The target is immunogenic protein p35 from Borrelia anserina, possibly a single domain of it, with the sequence: MMGMVESINGLRDILRPHLAVFKAQKEAESAIDNIKEVASQARLRRRFDEAIVKYKALLSNIFVKRDLYSIYHSNAYQDDVSKLAIDLNEIIDAAKSL

The starting design is a helical minibinder of 82 residues: SEAAAFFVFVLLERVSDEELDAVIAGMSPRNRRIFEEARRGIREAGDDEEGRRRVNEEAARAILRNPDDADDLPDALEDFLD

Here is the predicted structure of the unmutated complex.
Amino acid sequence: MMGMVESINGLRDILRPHLAVFKAQKEAESAIDNIKEVASQARLRRRFDEAIVKYKALLSNIFVKRDLYSIYHSNAYQDDVSKLAIDLNEIIDAAKSL
Amino acid sequence: SEAAAFFVFVLLERVSDEELDAVIAGMSPRNRRIFEEARRGIREAGDDEEGRRRVNEEAARAILRNPDDADDLPDALEDFLD
């Protein structure tokens, strides 16, 4: 039922995509900051900022919806968060190749 | 970080008081106090869904406001899960 307490282990599959985003966000910020060529840095910083805007929008859906449990357990929501982690890792790879 | 807001929500709304205490034990005193005050606020709000949402948002904002301790939360969750 809504509002039931879950163990943290029961939430592992929900938490992992968000932990992946957290890690990738930190690493991407660092990799982008290390880029010396100004135009390349600006391009990847824009791509990074766009990814973070999307993540903020996904989180806003959780905080404004009444049925929070079904939203963040949905496969579509989990896939969207995982895609953001993938996008951030691609940004890391691009930044490091420069 | 934006992920911190989600972690705060899960800890305050979906995790037992006992597990919450275990997770926050390794955090700074400031972050522990933020969670303890938020837990009281959730209890006081009860069925008031908007009140509970405000408590969650305030707690997340408070955690993120202090960048020195901002990593406490994801670090504690990774350690606790594994």

The site is a largely helical surface of the target, where Leu15, Leu19, Phe22, Leu59, Ile62, Phe63 and Leu68 form a hydrophobic patch bordered by the basic residues Arg12, Lys23, Lys26, Lys56 and Arg66. The binder meets it mainly with its first and fifth helices. All structures and outcomes here are computed predictions, and binding has not been measured. Each variant is built on the running best, and mutated positions always belong to the binder.

## Variant 1: Arg14 and Asp69

This variant has histidine in place of Arg14 and serine in place of Asp69. Arg14, in a loop, touches target Tyr69, hydrogen-bonds to Tyr72 and pairs its backbone with that of Glu6; Asp69, in helix 5, has no lasting contact. The modelled interaction gets weaker. His14 moves to target Leu11, Leu68 and the backbone of Arg66, apparently a poor exchange, although the serine may contribute.

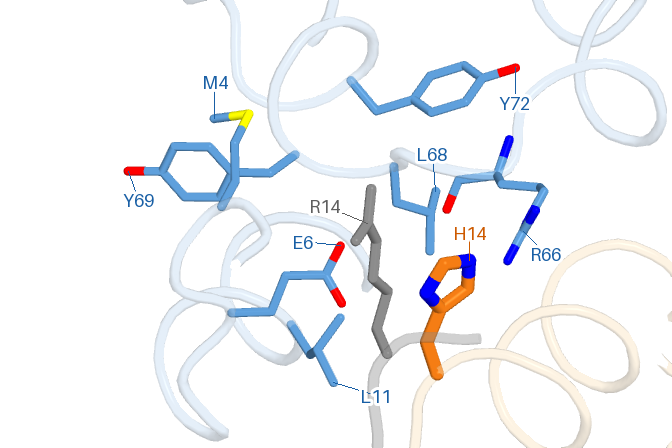
Histidine (orange) in place of Arg14 (gray), with target residues including Leu11, Arg66 and Tyr72 in blue. These views use one predicted model apiece and draw its polar contacts as dashes; some don't hold up in repeat predictions, and the text doesn't count them.

## Variant 2: Ala3 and Val23

Aspartate goes in place of Ala3, which rests on target Phe22 and Tyr55 from helix 1, and methionine in place of Val23, off the interface in helix 2. The variant scores below the starting design. It cannot be placed reliably on the target, perhaps because burying a charge against aromatic rings is costly.

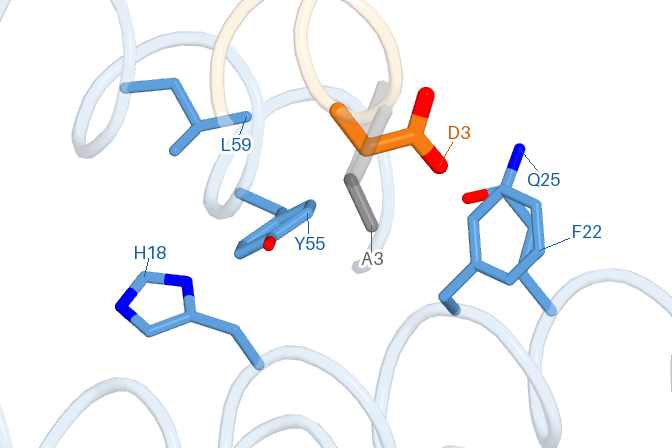
Aspartate in place of Ala3, with target Phe22 and Tyr55.

## Variant 3: Phe9 and Leu81

The mutations are aspartate in place of Phe9, which touches target Phe63 and Leu68, and alanine in place of Leu81, which lies against target Leu15 and bonds through its backbone to Arg12. The pair is expected to reduce affinity greatly. No dependable binding mode emerges, plausibly because helices 1 and 5 both give up hydrophobic surface.

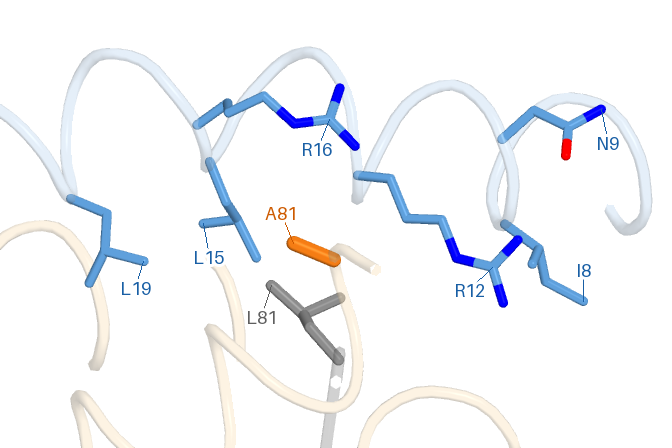
Alanine in place of Leu81, with target Arg12 and Leu15.

## Variant 4: Arg14 and Val15

Glutamine in place of Arg14 alters the loop residue facing target Glu6, Tyr69 and Tyr72. Beside it, glutamate stands in place of Val15, which grazes target Val5 and Leu11. The change is computed to be strongly unfavorable. The binder's position becomes uncertain, and a carboxylate near those nonpolar residues is one possible cause.

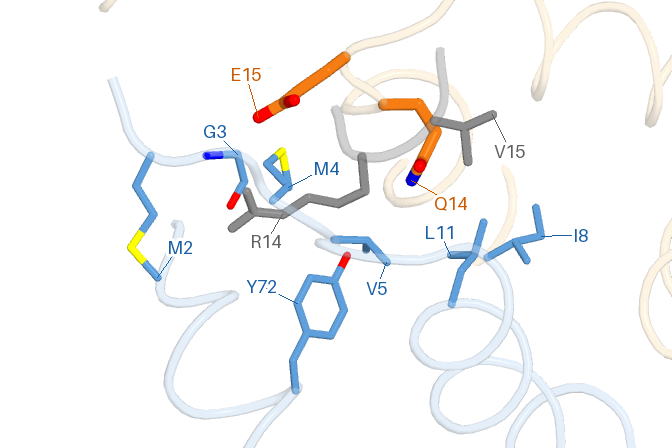
Glutamine in place of Arg14 and glutamate in place of Val15, with target Val5, Leu11 and Tyr72.

## Variant 5: Phe6 and Arg53

Phe6 of helix 1 sits in a pocket formed by target Ile14, Leu15, His18, Leu59, Ile62 and Tyr72, while Arg53 of helix 4 only brushes target Phe63. With tyrosine in place of Phe6 and glutamine in place of Arg53, the design is predicted to bind far more weakly. The complex is poorly defined, and the mostly nonpolar pocket may not accommodate an added hydroxyl.

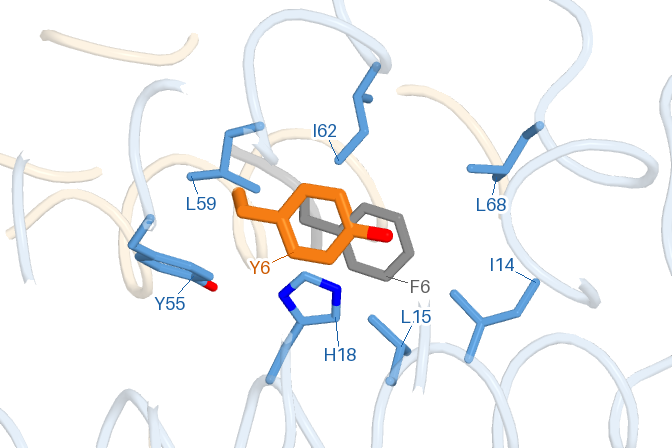
Tyrosine in place of Phe6, with target Ile14, Leu15, Leu59 and Ile62.

## Variant 6: Phe7 and Arg53

Here glutamate is in place of Phe7, which covers target Leu15, His18 and Leu19, and methionine in place of Arg53, at the edge of target Phe63. The result scores below the running best. Its contacts cannot be trusted, but exchanging a ring for a charge probably suits these leucines poorly.

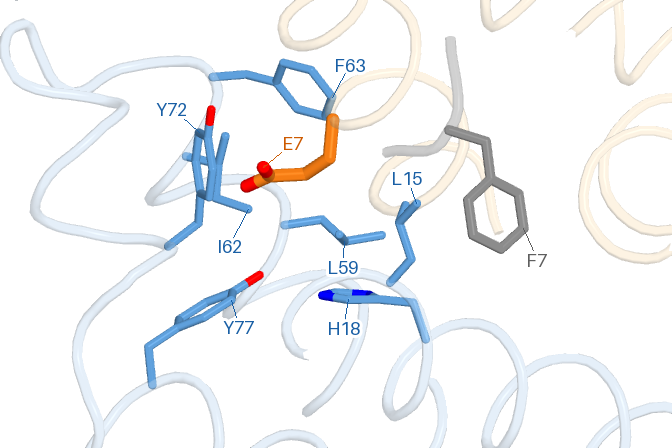
Glutamate in place of Phe7, overlaid on the earlier design's pose, with target Leu15 and His18.

## Variant 7: Phe7 and Val10

Helix 1 receives tyrosine in place of Phe7 and tryptophan in place of Val10, both of which contact target Leu15. The modelled interaction gets much weaker. No clear arrangement is found, which suggests that this face of the helix has little room for larger side chains.

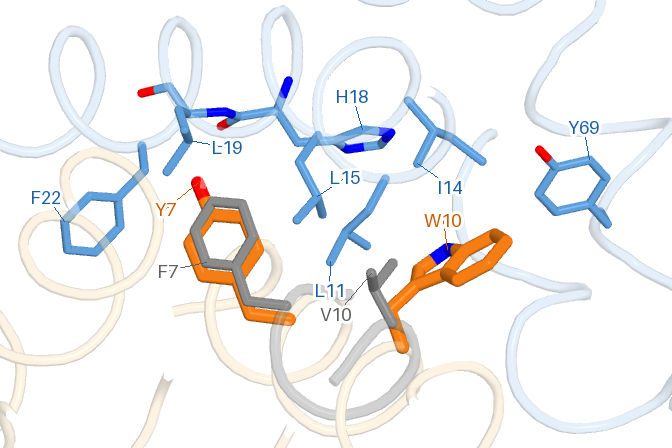
Tyrosine in place of Phe7 and tryptophan in place of Val10, with target Leu11, Leu15 and Leu19.

## Variant 8: Leu11 and Glu49

Tyrosine is introduced in place of Leu11, a helix 1 residue without a regular target partner, and lysine in place of Glu49, which forms a salt bridge from helix 4 to target Arg66. A large reduction in affinity is expected. The predicted complex is unreliable, though charge reversal would plausibly turn attraction to the arginine into repulsion.

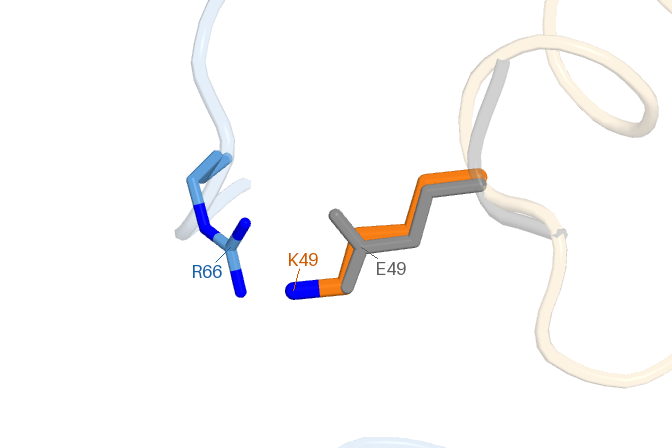
Lysine in place of Glu49, overlaid on the earlier design's pose, with target Arg66.

## Variant 9: Arg14 and Glu19

This variant puts glycine in place of Arg14, the partner of target Glu6, Tyr69 and Tyr72, and glutamine in place of Glu19, which touches target Ile8 from helix 2. It scores above the starting design and becomes the running best, carrying both mutations forward.

Gly14 makes a backbone-to-backbone hydrogen bond with target Val5, and Gln19 just reaches target Leu11. Binder Glu13 gains a salt bridge to target Arg66, binder Phe9 meets the same arginine, and binder Val10 reaches target Leu68, while binder Phe6 loses target Tyr72. Glycine may allow a loop conformation less accessible to arginine, histidine or glutamine, but its effect is not separated from that of Gln19.

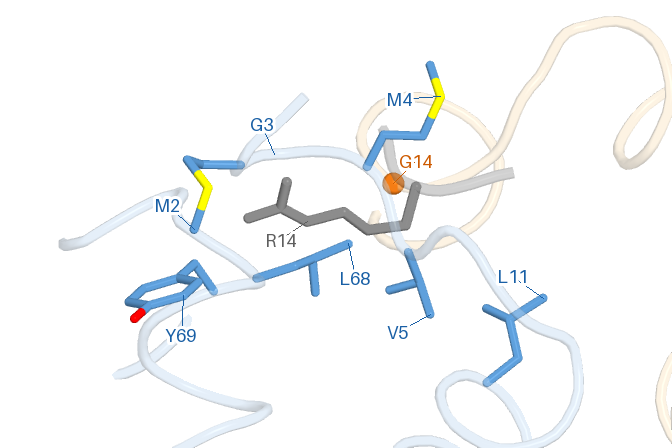
Glycine in place of Arg14, with target Val5, Leu11 and Tyr69.

## Variant 10: Arg52 and Glu78

Histidine goes in place of Arg52, marginally in contact with target Arg66, and leucine in place of Glu78, a helix 5 residue that leans on target Leu19 and forms a salt bridge with Lys23. The combination is computed to be unfavorable. His52 hydrogen-bonds to target Arg66, but Leu78 only skims target Leu19, so the lost salt bridge may outweigh the gain.

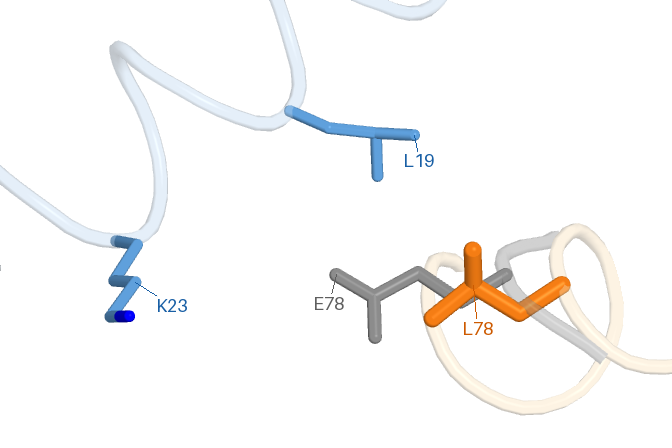
Leucine in place of Glu78, with target Leu19 and Lys23.

## Variant 11: Ala70 and Leu81

Helix 5 takes methionine in place of Ala70, which grazes target Phe22, and glutamine in place of Leu81, now nestled among target Leu11, Arg12 and Leu15. The variant is predicted to bind much more weakly. Its placement is doubtful, consistent with a need for a hydrophobic side chain at position 81.

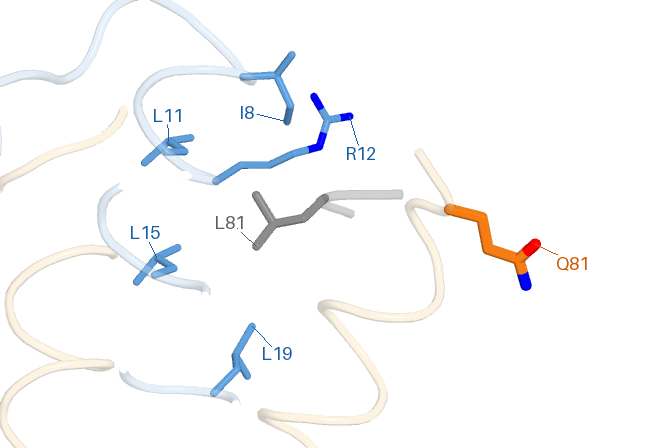
Glutamine in place of Leu81, overlaid on the earlier design's pose, with target Leu11, Arg12 and Leu15.

## Variant 12: Phe6 and Glu57

Leucine in place of Phe6, in the pocket around target Leu15 and Leu59, is paired with leucine in place of Glu57, a helix 4 residue without steady contacts. The design scores far below the running best. With no well-defined complex, the tentative reading is that hydrophobicity alone cannot replace the ring's size and shape.

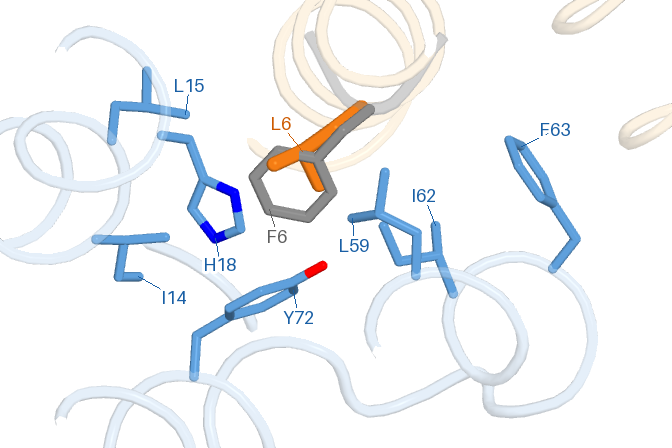
Leucine in place of Phe6, with target Ile14, Leu15, His18 and Leu59.

## Variant 13: Ala70 and Glu78

The mutations are isoleucine in place of Ala70, on the fringe of target Phe22, and methionine in place of Glu78, the partner of target Leu19 and Lys23. They are expected to reduce affinity. Ile70 adds no contact, and binder Val10 loses target Leu68. Met78 keeps target Leu19 but cannot pair with Lys23, again suggesting that the charge matters.

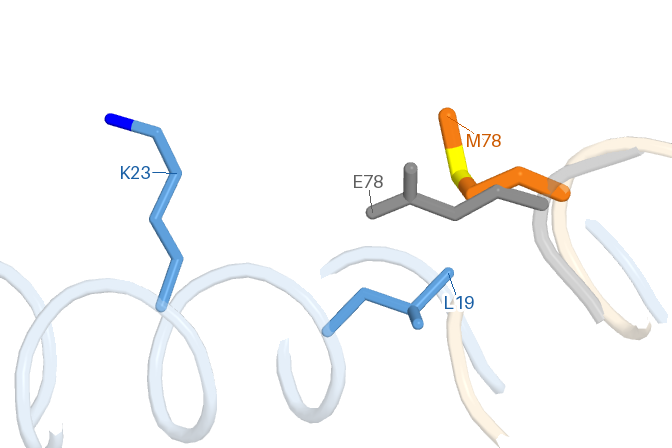
Methionine in place of Glu78, with target Leu19 and Lys23.

## Variant 14: Phe6 and Arg52

Leucine in place of the pocket residue Phe6 now comes with glutamine in place of Arg52, which lightly touches target Arg66. The modelled interaction gets far weaker, and the binding mode is unresolved. Similar results with different companion mutations make Leu6 the likely cause.

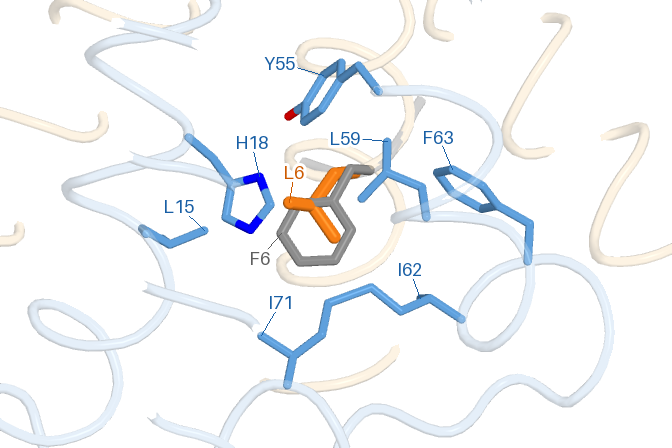
Leucine in place of Phe6, with target Leu15, Leu59, Ile62 and Phe63.

## Variant 15: Ser1 and Glu13

Alanine stands in place of Ser1, which brushes target Phe22 and Gln25, and phenylalanine in place of Glu13, which pairs with target Arg66 from the end of helix 1. This is computed to be highly unfavorable. Ala1 makes no lasting contact, and Phe13 lies on target Phe63. Target Arg66 loses both the salt bridge and its contact with binder Phe9, for which the new aromatic contact apparently does not compensate.

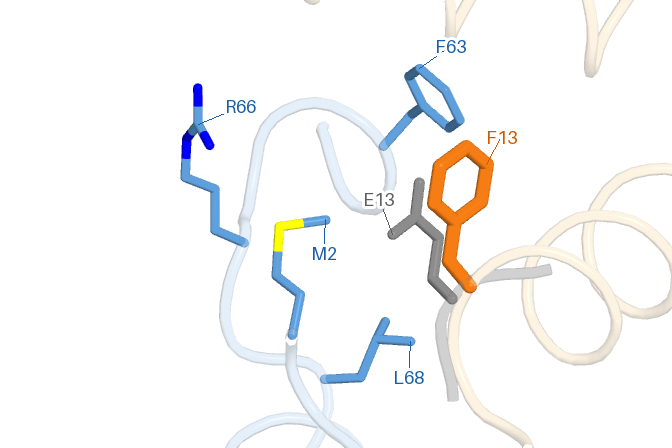
Phenylalanine in place of Glu13, with target Phe63 and Arg66.

## Variant 16: Ser16 and Pro74

Threonine goes in place of Ser16, a loop residue just touching target Met4, and alanine in place of Pro74, which rests on target Phe22 from within helix 5. The variant is predicted to bind far more tightly, and both mutations pass into the running best.

The new residues keep the old contacts, and the gains lie elsewhere. Binder Ala70 settles on target Phe22, the backbone of binder Leu81 bonds to target Arg16, and binder Glu49 regains its salt bridge with target Arg66. Proline interrupts helical hydrogen bonding, so alanine may let helix 5 seat better, although a contribution from Thr16 cannot be excluded.

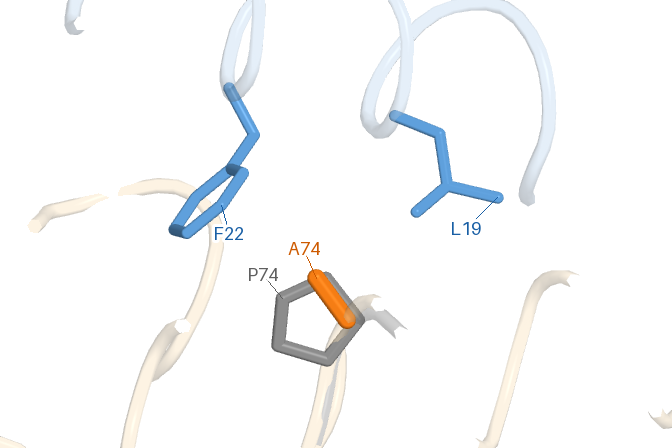
Alanine in place of Pro74, with target Leu19 and Phe22.

## Variant 17: Phe6 and Leu81

Histidine in place of Phe6 alters the pocket residue, and aspartate in place of Leu81 alters the contact with target Leu11, Arg12, Leu15 and Arg16. The variant scores far below the running best. His6 hydrogen-bonds to target Tyr72 but leaves Ile14, Leu15, Ile62 and Leu68, while Asp81 merely grazes target Ile8. Binder Glu13 also loses its salt bridge. Reduced hydrophobic burial at both mutated positions is the probable reason.

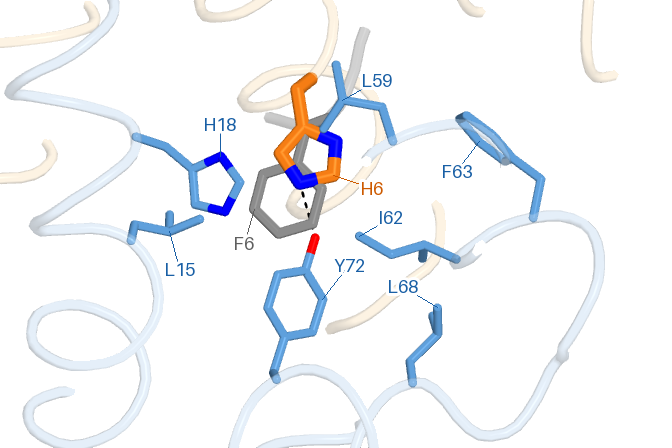
Histidine in place of Phe6, with target His18, Leu59 and Tyr72.

## Variant 18: Ser1 and Ala74

Asparagine is put in place of Ser1 and tryptophan in place of Ala74, both currently touching target Phe22. The pair is expected to reduce affinity sharply. Trp74 spans target Leu19 and Phe22, yet binder Phe7, Gly14 and Glu49 lose their respective contacts with target Phe22, Val5 and Arg66. The bulky indole may shift the binder, gaining contact locally at the expense of the wider fit.

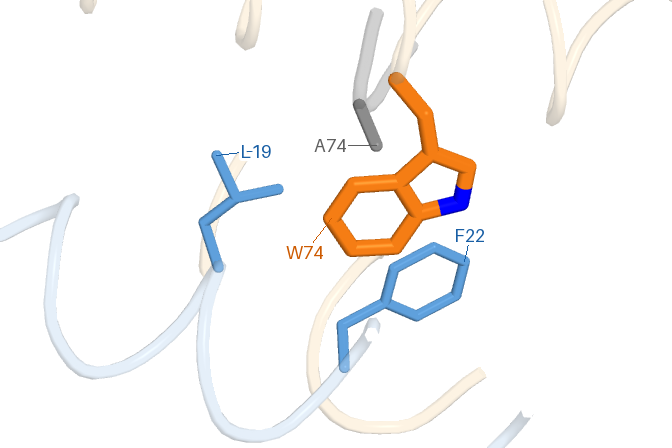
Tryptophan in place of Ala74, with target Leu19 and Phe22.

## What the predictions favor

The best design overall is variant 16, which scores far above the start. It has glycine in place of Arg14, threonine in place of Ser16, glutamine in place of Glu19 and alanine in place of Pro74, and its interface is predicted with confidence.

Its sequence is: SEAAAFFVFVLLEGVTDEQLDAVIAGMSPRNRRIFEEARRGIREAGDDEEGRRRVNEEAARAILRNPDDADDLADALEDFLD

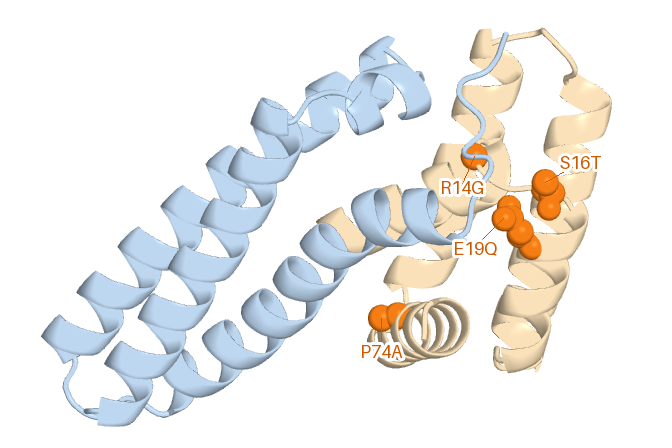
The final complex, with the target pale blue, the binder pale orange and the side chains that differ from the start as orange spheres.

The predictions favor a close-fitting hydrophobic center. On binder helix 1, Phe6 fills the pocket, flanked by Ala3, Phe7, Phe9 and Val10, and on helix 5, Leu81 covers target Leu11 and Leu15. Around this center, acidic binder residues meet the target's basic rim: Glu13 and Glu49 pair with target Arg66, and Glu78 with target Lys23. Binder Glu2 and Asp71 likewise pair with target Lys56 and Lys26, though neither is varied.

Because mutations come in pairs, preferences at single positions remain inferences. Within that limit, the predictions favor glycine at binder position 14, where the backbones meet, and a small, helix-forming residue at 74. They disfavor tyrosine, leucine or histidine in place of Phe6, polar or charged residues in the hydrophobic center, loss of the rim's acidic partners, and added bulk at positions 7, 10 and 74.